# A Helical Minibinder Against an NTF2 Family Protein from *Nocardia*

The target was a nuclear transport factor 2 (NTF2) family protein from *Nocardia*; the sequence studied may be a single domain of it. Proteins with this fold typically wrap a curved sheet and a few helices around a cavity.

Target sequence: MHRAGFRRATATAFAALAVTAMTACGSDNSPDSTPTSTTTATSAATSAAAATAPTAEELQATLNGFVDPAKPTAEKEKLVAGGDKRVTNIDTMTKGLANYGTITFTVADIKTEGDQATGQVTITSPHGPAGPMPMTWQHSAAGWQLSDASACQILAMGMAPCQP

The binder was a minibinder of 72 residues, built from three helices.

Starting binder sequence: DEMERMFREMERLFRRNRNKNQQYEMLFYFFMDYYYYLRRRGGRMSERERRRMMRGFRRFHEYFKRMIRRAQ

Structure prediction before any mutation:
Amino acid sequence: MHRAGFRRATATAFAALAVTAMTACGSDNSPDSTPTSTTTATSAATSAAAATAPTAEELQATLNGFVDPAKPTAEKEKLVAGGDKRVTNIDTMTKGLANYGTITFTVADIKTEGDQATGQVTITSPHGPAGPMPMTWQHSAAGWQLSDASACQILAMGMAPCQP
Amino acid sequence: DEMERMFREMERLFRRNRNKNQQYEMLFYFFMDYYYYLRRRGGRMSERERRRMMRGFRRFHEYFKRMIRRAQ
Repeated sequence: MHRAGFRRATATAFAALAVTAMTACGSDNSPDSTPTSTTTATSAATSAAAATAPTAEELQATLNGFVDPAKPTAEKEKLVAGGDKRVTNIDTMTKGLANYGTITFTVADIKTEGDQATGQVTITSPHGPAGPMPMTWQHSAAGWQLSDASACQILAMGMAPCQP
Repeated sequence: DEMERMFREMERLFRRNRNKNQQYEMLFYFFMDYYYYLRRRGGRMSERERRRMMRGFRRFHEYFKRMIRRAQ
């Protein structure tokens, strides 16, 4: 049975108490002090990612819209790179999913490289969650669109698989 | 019949591989729901519609097998 903390040396980190006496900084300098300091460099990188990278919500919206039985096929085409070439498959999927119930997607672990993004997708249906499975998106003038390969995975689930 | 044989093969593949990838349960449920839908609709389907749906059924069967192989 082990019980001890491994290093009492961490106690020295607590000796930075004098630094926390910078409470004076906060209270002493009441408002005249510019908030300094522990300016977390929340990051230019984060900002740059936000400027070029998609949000999880954006990517989820492409998937959720693609399977939405109330969304017209013409609108679903816009969610997919090259979707105009998949009109018949999209229409067939929509009809096949009409009997399935609600399907939603959760996208996590988004990685962006230029005009491509990859995310780990969990699919939630009346049978519960499934996944994660990797899917990809492409960026163009139309915005972020589901890649043709990933759209074809979803079309297969809708019994409308792409032609080989 | 061919549809039943494909369904039974898919069921066996799913059972052997269910713990290898969490998405397989979802894929199998889509396939199972579609199989029973086709069985219920049976003779109420035009022959053209039946052929189209059987093509989709076969393609999904092939797709699922590829998914399992890639997970090996």

The site considered here drew on several parts of the target. Its helices supplied T92, L97, C152, Q153, A156 and M157, and its strands supplied I123 and M133. Loops supplied Y100, I103, S125, H127, A130, G131, P132 and the stretch from M159 to P164. The surface was largely greasy, with polar groups at Y100, S125, H127 and Q153.

Every structure and every binding outcome below was computed, not measured in an experiment. The model could not place the starting design reliably, so its contacts were unknown. Each design was compared with the parent, meaning the best design up to that point.

## The middle of helix 2

The first design carried Q22L/Y29D/F31R, all in binder helix 2. What the three old residues touched could not be read, because the parent had no reliable pose. For Q22L/Y29D/F31R against the target, the prediction was unfavorable, and the parent was kept. The new side chains had no dependable placement either. Two of the changes put a charge where an aromatic ring had been, which may have suited a greasy surface poorly.

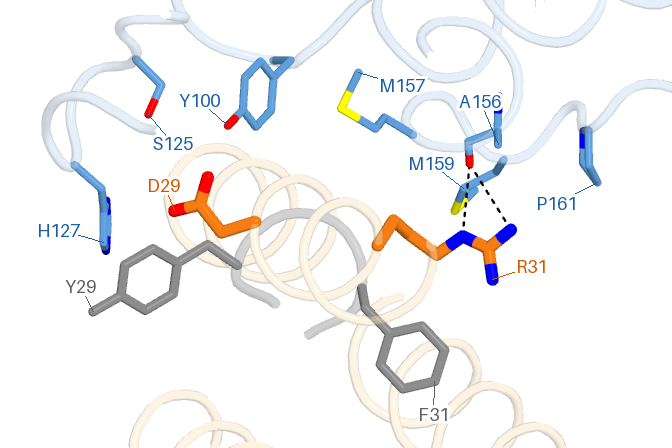
Close-up of F31R and Y29D, with the old side chains in gray, the new ones in orange and target residues Y100, S125, H127, A156, M157, M159 and P161 in blue. Only one of the repeated predictions is pictured each time, with dashes for its possible hydrogen bonds; only those that persist from model to model count as bonds in the text.

The next design combined F30L/Y34M, again in helix 2 and again with no readable contacts for F30 or Y34. My guess, following the model, is that F30L/Y34M weakens binding; the parent stayed in place. L30 and M34 could not be placed with confidence. Both substitutions removed an aromatic ring, and that loss may have contributed, though the pair cannot be separated.

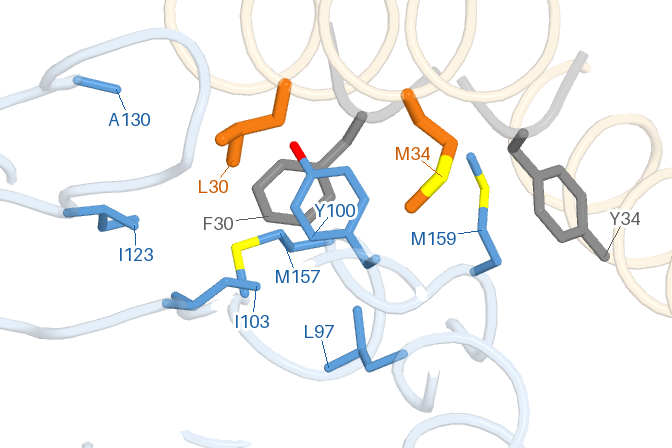
Close-up of F30L and Y34M, with target residues L97, Y100, I103, I123, A130, M157 and M159.

Q23L/G56L followed, joining a helix 2 position to one in helix 3. The parent's Q23 and G56 still had no known partners. Given Q23L/G56L, the model expected binding that was diminished, and neither substitution was carried forward. L23 and L56 had no reliable pose, so the contacts offered no explanation.

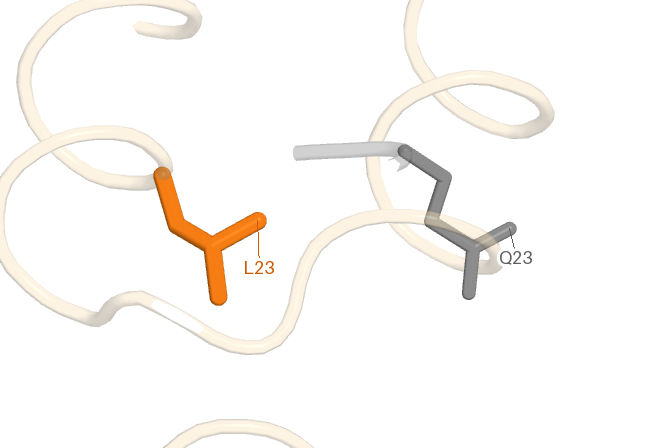
Close-up of Q23L, with the old binder laid onto the new pose and no target residue close enough to be drawn.

F30W then changed position 30 alone, exchanging one aromatic side chain for a larger one. The contacts of F30 remained unknown. For F30W against the target, the prediction was again unfavorable, and F30 was retained. W30 had no dependable placement; its extra bulk may have been hard to accommodate.

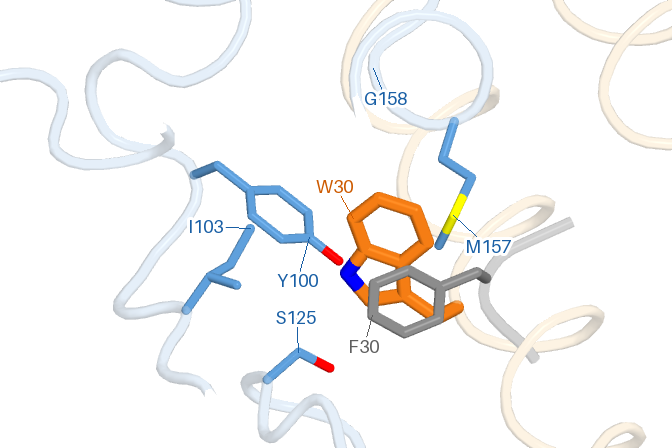
Close-up of F30W, with the old binder laid onto the new pose and target residues Y100, I103, S125, M157 and G158.

## Where helices 2 and 3 meet the target

M26V/G56N/F60S altered helix 2 at position 26 and helix 3 at positions 56 and 60. None of the old residues had a contact that could be trusted. My guess, again from the model, is that M26V/G56N/F60S strengthens binding, and the design became the new parent. V26 now lay against the target's I123 and A130, and S60 against M159, while N56 came only lightly near T92, M159 and P161. The smaller side chains at 26 and 60 may have let the helices sit closer, but the three substitutions were not tested apart.

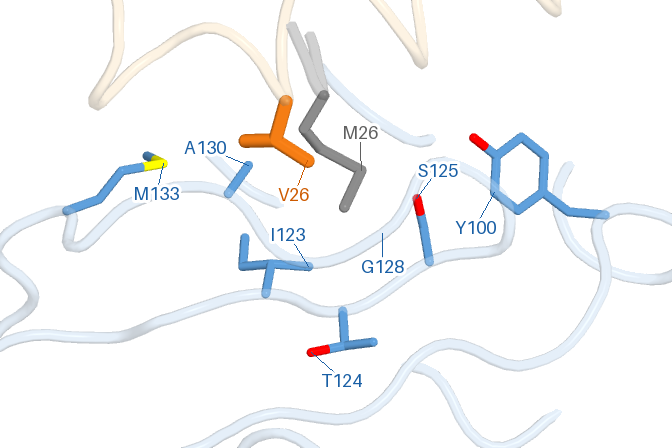
Close-up of M26V, with target residues Y100, I123, T124, S125, G128, A130 and M133.

L27I came next, in helix 2. In the parent, L27 rested against M157 of the target. Given L27I, the model expected binding that was about unaltered, and L27 was kept. I27 touched M157 only lightly. The two side chains are equally greasy and alike in size, which probably explains the small difference.

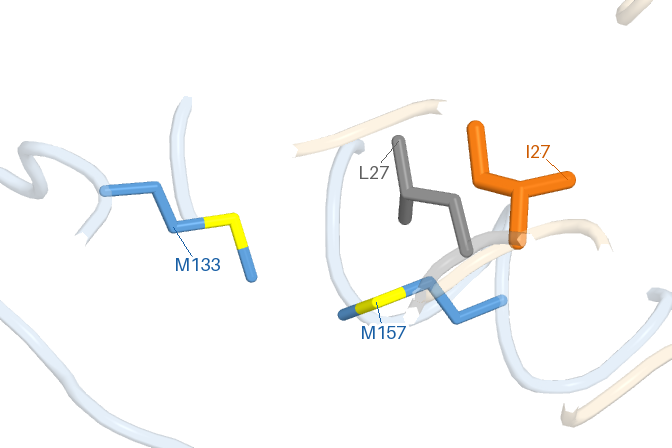
Close-up of L27I, with target residues M133 and M157.

Y29F removed a single hydroxyl from helix 2. Y29 had packed against the target's H127. For Y29F against the target, the prediction was unfavorable, and Y29 stayed. The model no longer placed F29 with confidence. The hydroxyl was the only group lost, so it probably mattered beside the polar H127, although no hydrogen bond had been seen there.

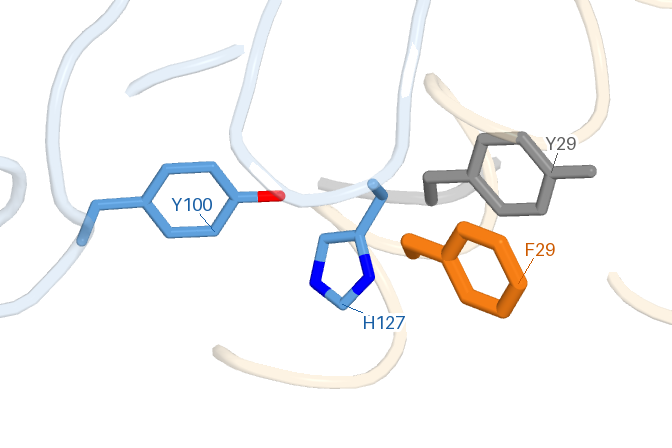
Close-up of Y29F, with target residues Y100 and H127.

F64Y made the reverse change in helix 3, adding a hydroxyl. F64 had packed against A156 and M159. My guess, on the model's evidence, is that F64Y leaves binding roughly unchanged, and the parent was not replaced. Y64 held no lasting contact with the target. Position 64 therefore seemed to contribute little in this pose.

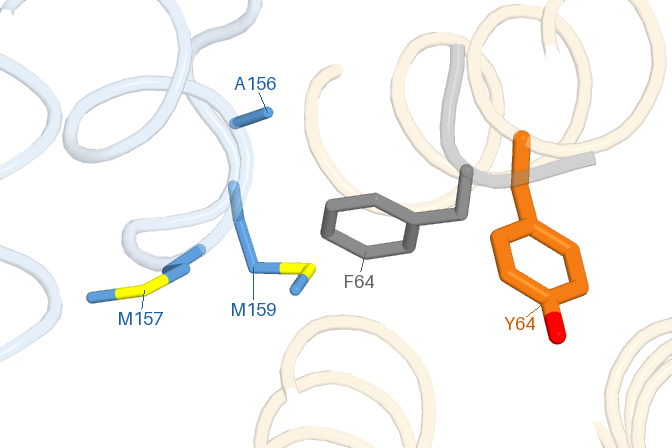
Close-up of F64Y, with target residues A156, M157 and M159.

R59M exchanged a charged side chain in helix 3 for a greasy one. R59 had packed on P161 and formed a hydrogen bond to that residue's backbone. Given R59M, the model expected binding that was about unaltered, and R59 was retained. M59 still packed on P161 without the hydrogen bond, so the greasy contact probably made up for its loss.

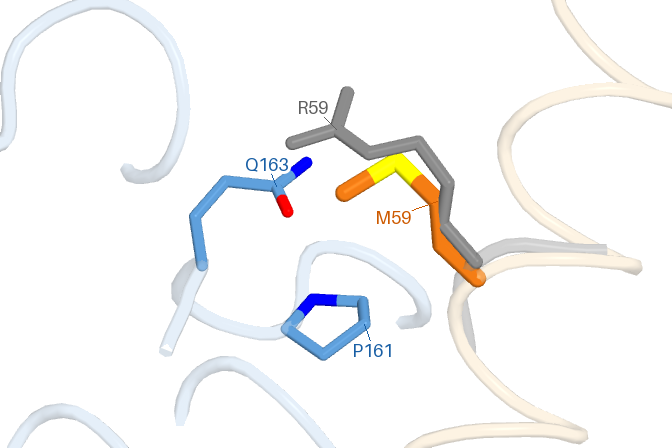
Close-up of R59M, with the old binder laid onto the new pose and target residues P161 and Q163.

## Away from the contact face, and the start of helix 2

E47R reversed a charge in helix 3, at a position where E47 had no lasting contact with the target. For E47R against the target, the prediction was favorable, and R47 was carried forward. R47 made no lasting contact either, so the interface itself did not explain the gain.

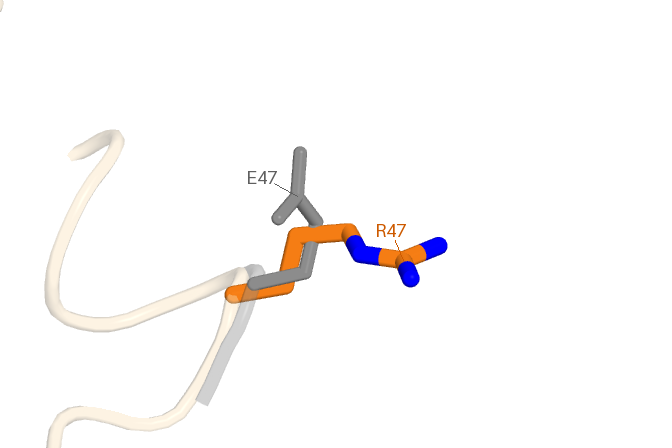
Close-up of E47R, with the old binder laid onto the new pose and no target residue close enough to be drawn.

K20R/Q22P spanned the end of helix 1 and the start of helix 2. K20 had no lasting contact, while Q22 had brushed G131, P132 and M133. My guess, from the model, is that K20R/Q22P strengthens binding by a large margin, and both substitutions entered the new parent. R20 still made no lasting contact, whereas P22 packed on G131. Proline is stiff and is tolerated at the start of a helix, which may have helped, but the pair was never split.

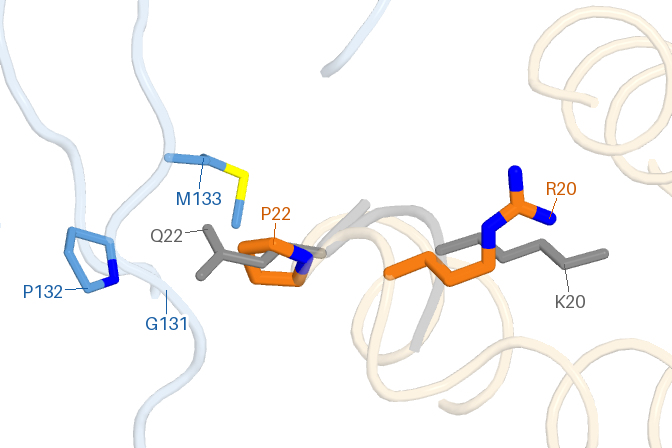
Close-up of Q22P and K20R, with target residues G131, P132 and M133.

## The M159 to P161 loop and position 23

Y34S/R59F paired helix 2 with helix 3. Y34 had packed on M159, and R59 now only grazed P161. Given Y34S/R59F, the model expected binding that was severely diminished, and the parent was kept. S34 still met M159, and F59 packed on P161. Elsewhere, Q23 gained a contact with M157 and F57 one with M159. The contacts alone did not account for so large a drop; the loss of greasy surface at position 34 is one possibility.

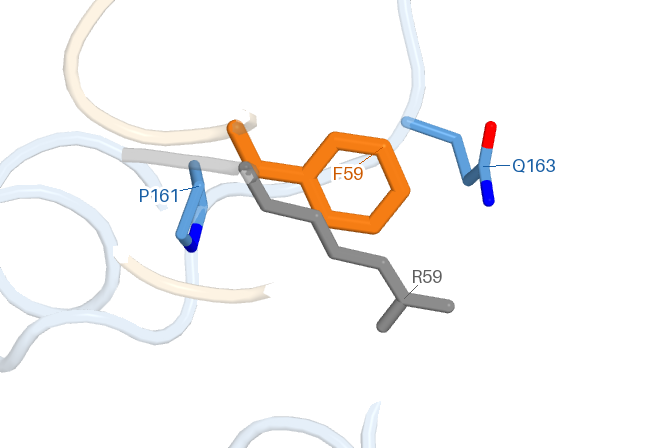
Close-up of R59F, with target residues P161 and Q163.

Q23V/R59I/S60W changed three positions together. Q23 had packed on the target's Q153 and hydrogen-bonded with it. R59 lay lightly by P161, and S60 lightly by M159, A160 and P161. For Q23V/R59I/S60W against the target, the prediction was strongly unfavorable, and none of the three was adopted. No reliable pose remained. Tryptophan's bulk in place of serine was a plausible cause, but the design did not isolate it.

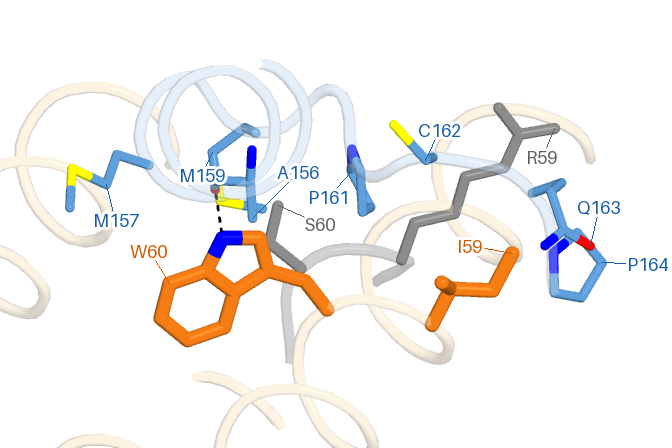
Close-up of S60W and R59I, with target residues A156, M157, M159, P161, C162, Q163 and P164.

Q23L then tested position 23 alone, where Q23 still packed on and hydrogen-bonded with Q153. My guess, in line with the model, is that Q23L strengthens binding, and L23 was carried into the new parent. L23 gave up the hydrogen bond but packed on both M133 and Q153. A greasy side chain probably suited M133 better than a polar one. The earlier Q23L/G56L had started from a different parent and included a second change, so it did not contradict this result.

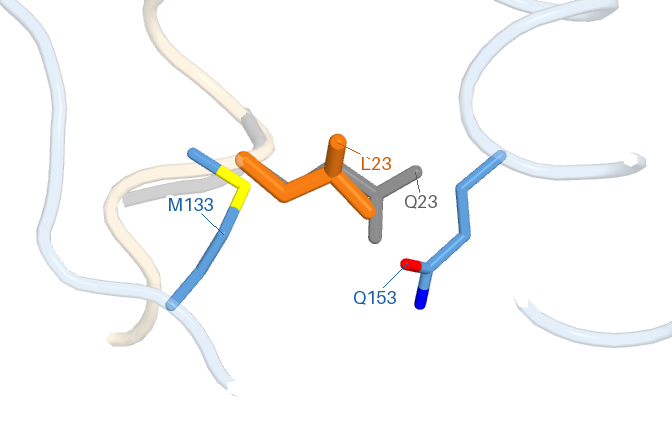
Close-up of Q23L, with target residues M133 and Q153.

F31Y added a hydroxyl in helix 2, where F31 had packed on M159. Given F31Y, the model expected binding that was about unaltered, and F31 was kept. Y31 packed on M159 as before, while S60 gained a contact with M159 and F64 gained contacts with A156 and M159. The retained ring probably explained why the change was tolerated.

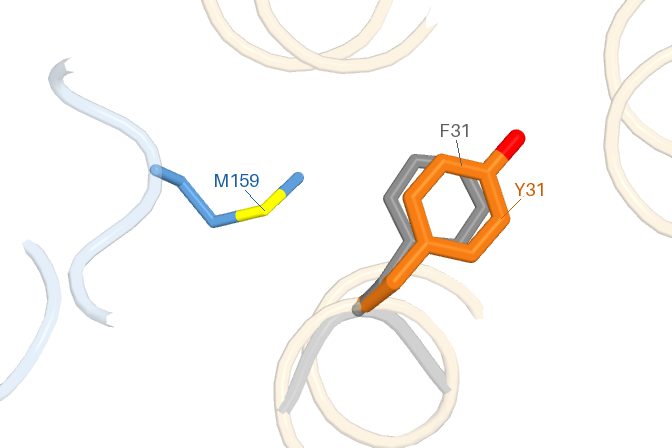
Close-up of F31Y, with the old binder laid onto the new pose and target residue M159.

L23I/S60W returned to two positions at once. L23 had packed on M133 and Q153, and S60 had lightly touched M159, A160 and P161. For L23I/S60W against the target, the prediction was strongly unfavorable, and the parent remained. I23 kept M133 but lost Q153. W60 packed on A156, M159 and P161 and formed a hydrogen bond to the backbone of A156. These added contacts did not explain the loss, which may have reflected the cost of fitting so large a side chain.

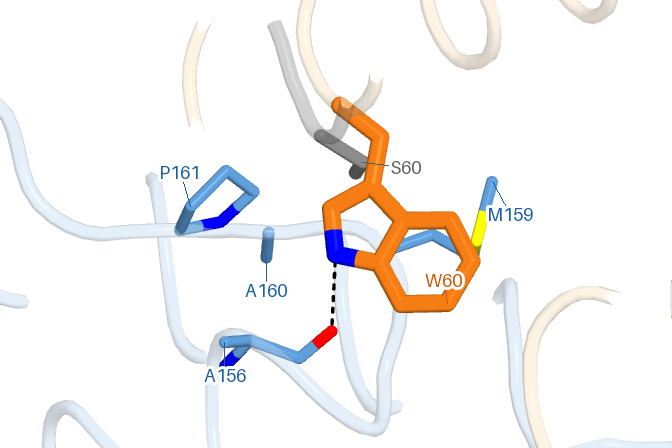
Close-up of S60W, with target residues A156, M159, A160 and P161.

## The pocket around Y100

F30L returned to position 30, now with a readable pose. F30 had packed against L97, Y100, I103, S125 and M157, the broadest set of contacts made by any binder side chain. My guess, following the model, is that F30L weakens binding severely, and F30 was kept. L30 lost its reliable placement. Leucine has no aromatic ring and probably filled the pocket less well.

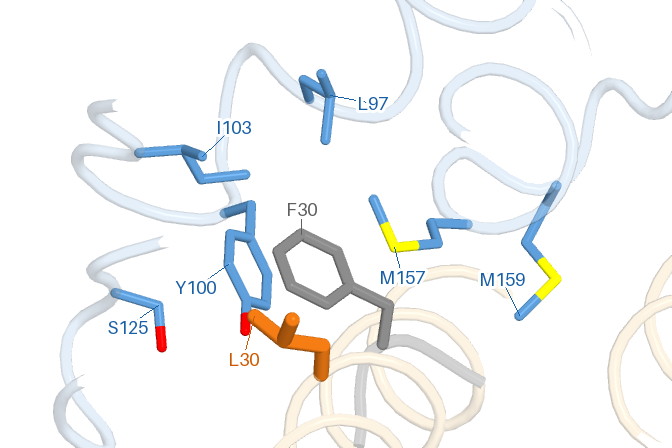
Close-up of F30L, with target residues L97, Y100, I103, S125, M157 and M159.

F30M tried a longer, flexible side chain against the same five target residues. Given F30M, the model expected binding that was diminished, and F30 again stayed. M30 packed only on Y100 and M157. S60 gained a contact with M159, while V26 lost its contact with I123. The flexible chain probably filled the pocket less completely than the flat ring.

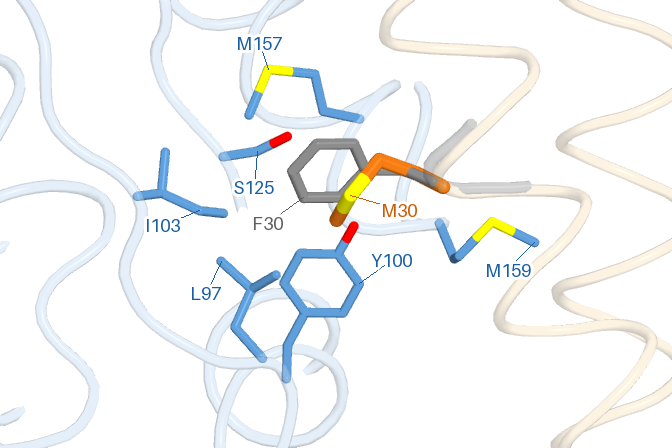
Close-up of F30M, with target residues L97, Y100, I103, S125, M157 and M159.

The best design overall was therefore the one reached with Q23L. It combined M26V, G56N, F60S, E47R, K20R, Q22P and Q23L, and its predicted binding was far better than that of the starting design, with a confidently modelled interface.

Best binder sequence: DEMERMFREMERLFRRNRNRNPLYEVLFYFFMDYYYYLRRRGGRMSRRERRRMMRNFRRSHEYFKRMIRRAQ

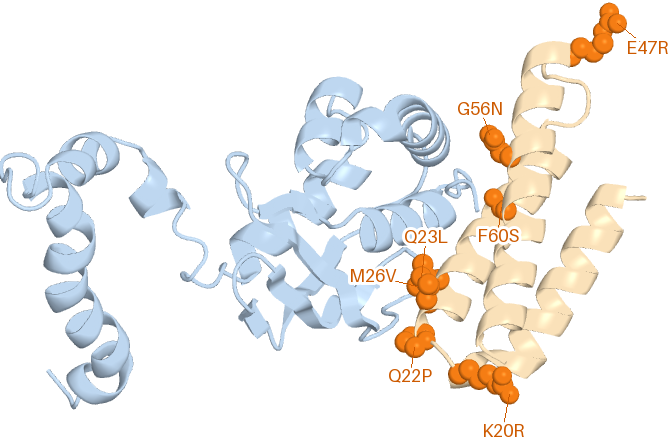
The whole final complex, with the target in pale blue, the binder in pale orange and the side chains that differ from the start shown as orange spheres.

## What this target wants from a binder

The predictions favored a binder that places most of its contacts along helix 2. Position 30 was the clearest case: phenylalanine filled the pocket formed by L97, Y100, I103, S125 and M157, and leucine, methionine and tryptophan all fared worse. Position 29 favored tyrosine beside H127, since losing only the hydroxyl was unfavorable. D33, never varied, hydrogen-bonded with both Y100 and H127, which makes it a sensible residue to keep.

Around this center, greasy side chains were favored. Leucine at 23 was preferred to glutamine against M133 and Q153. Isoleucine and valine there appeared only in losing combinations, so their own effects remain open. V26 met I123 and M157, L27 met A156 and M157, and P22 met G131 and M133. The gains at 22 and 26 came with other substitutions, so credit for them is shared.

Near M159, an aromatic side chain at 31 served well, with or without a hydroxyl. Tyrosine at 34 is best kept, although both of its replacements were tested alongside other changes. In helix 3, Y63 packed on A156 and P161, and R66 on P164; neither was varied. A small residue at 60 seemed safer than tryptophan, which appeared in two strongly unfavorable designs, each with a change at 23 as well. Positions 27, 59 and 64 each tolerated one conservative or greasy single substitution.

The predictions thus advise against trimming or enlarging the ring at 30, removing the hydroxyl at 29 or crowding position 60. They also caution against judging a design by its contacts alone: E47R helped without touching the target, and W60 gained contacts in a design that lost badly.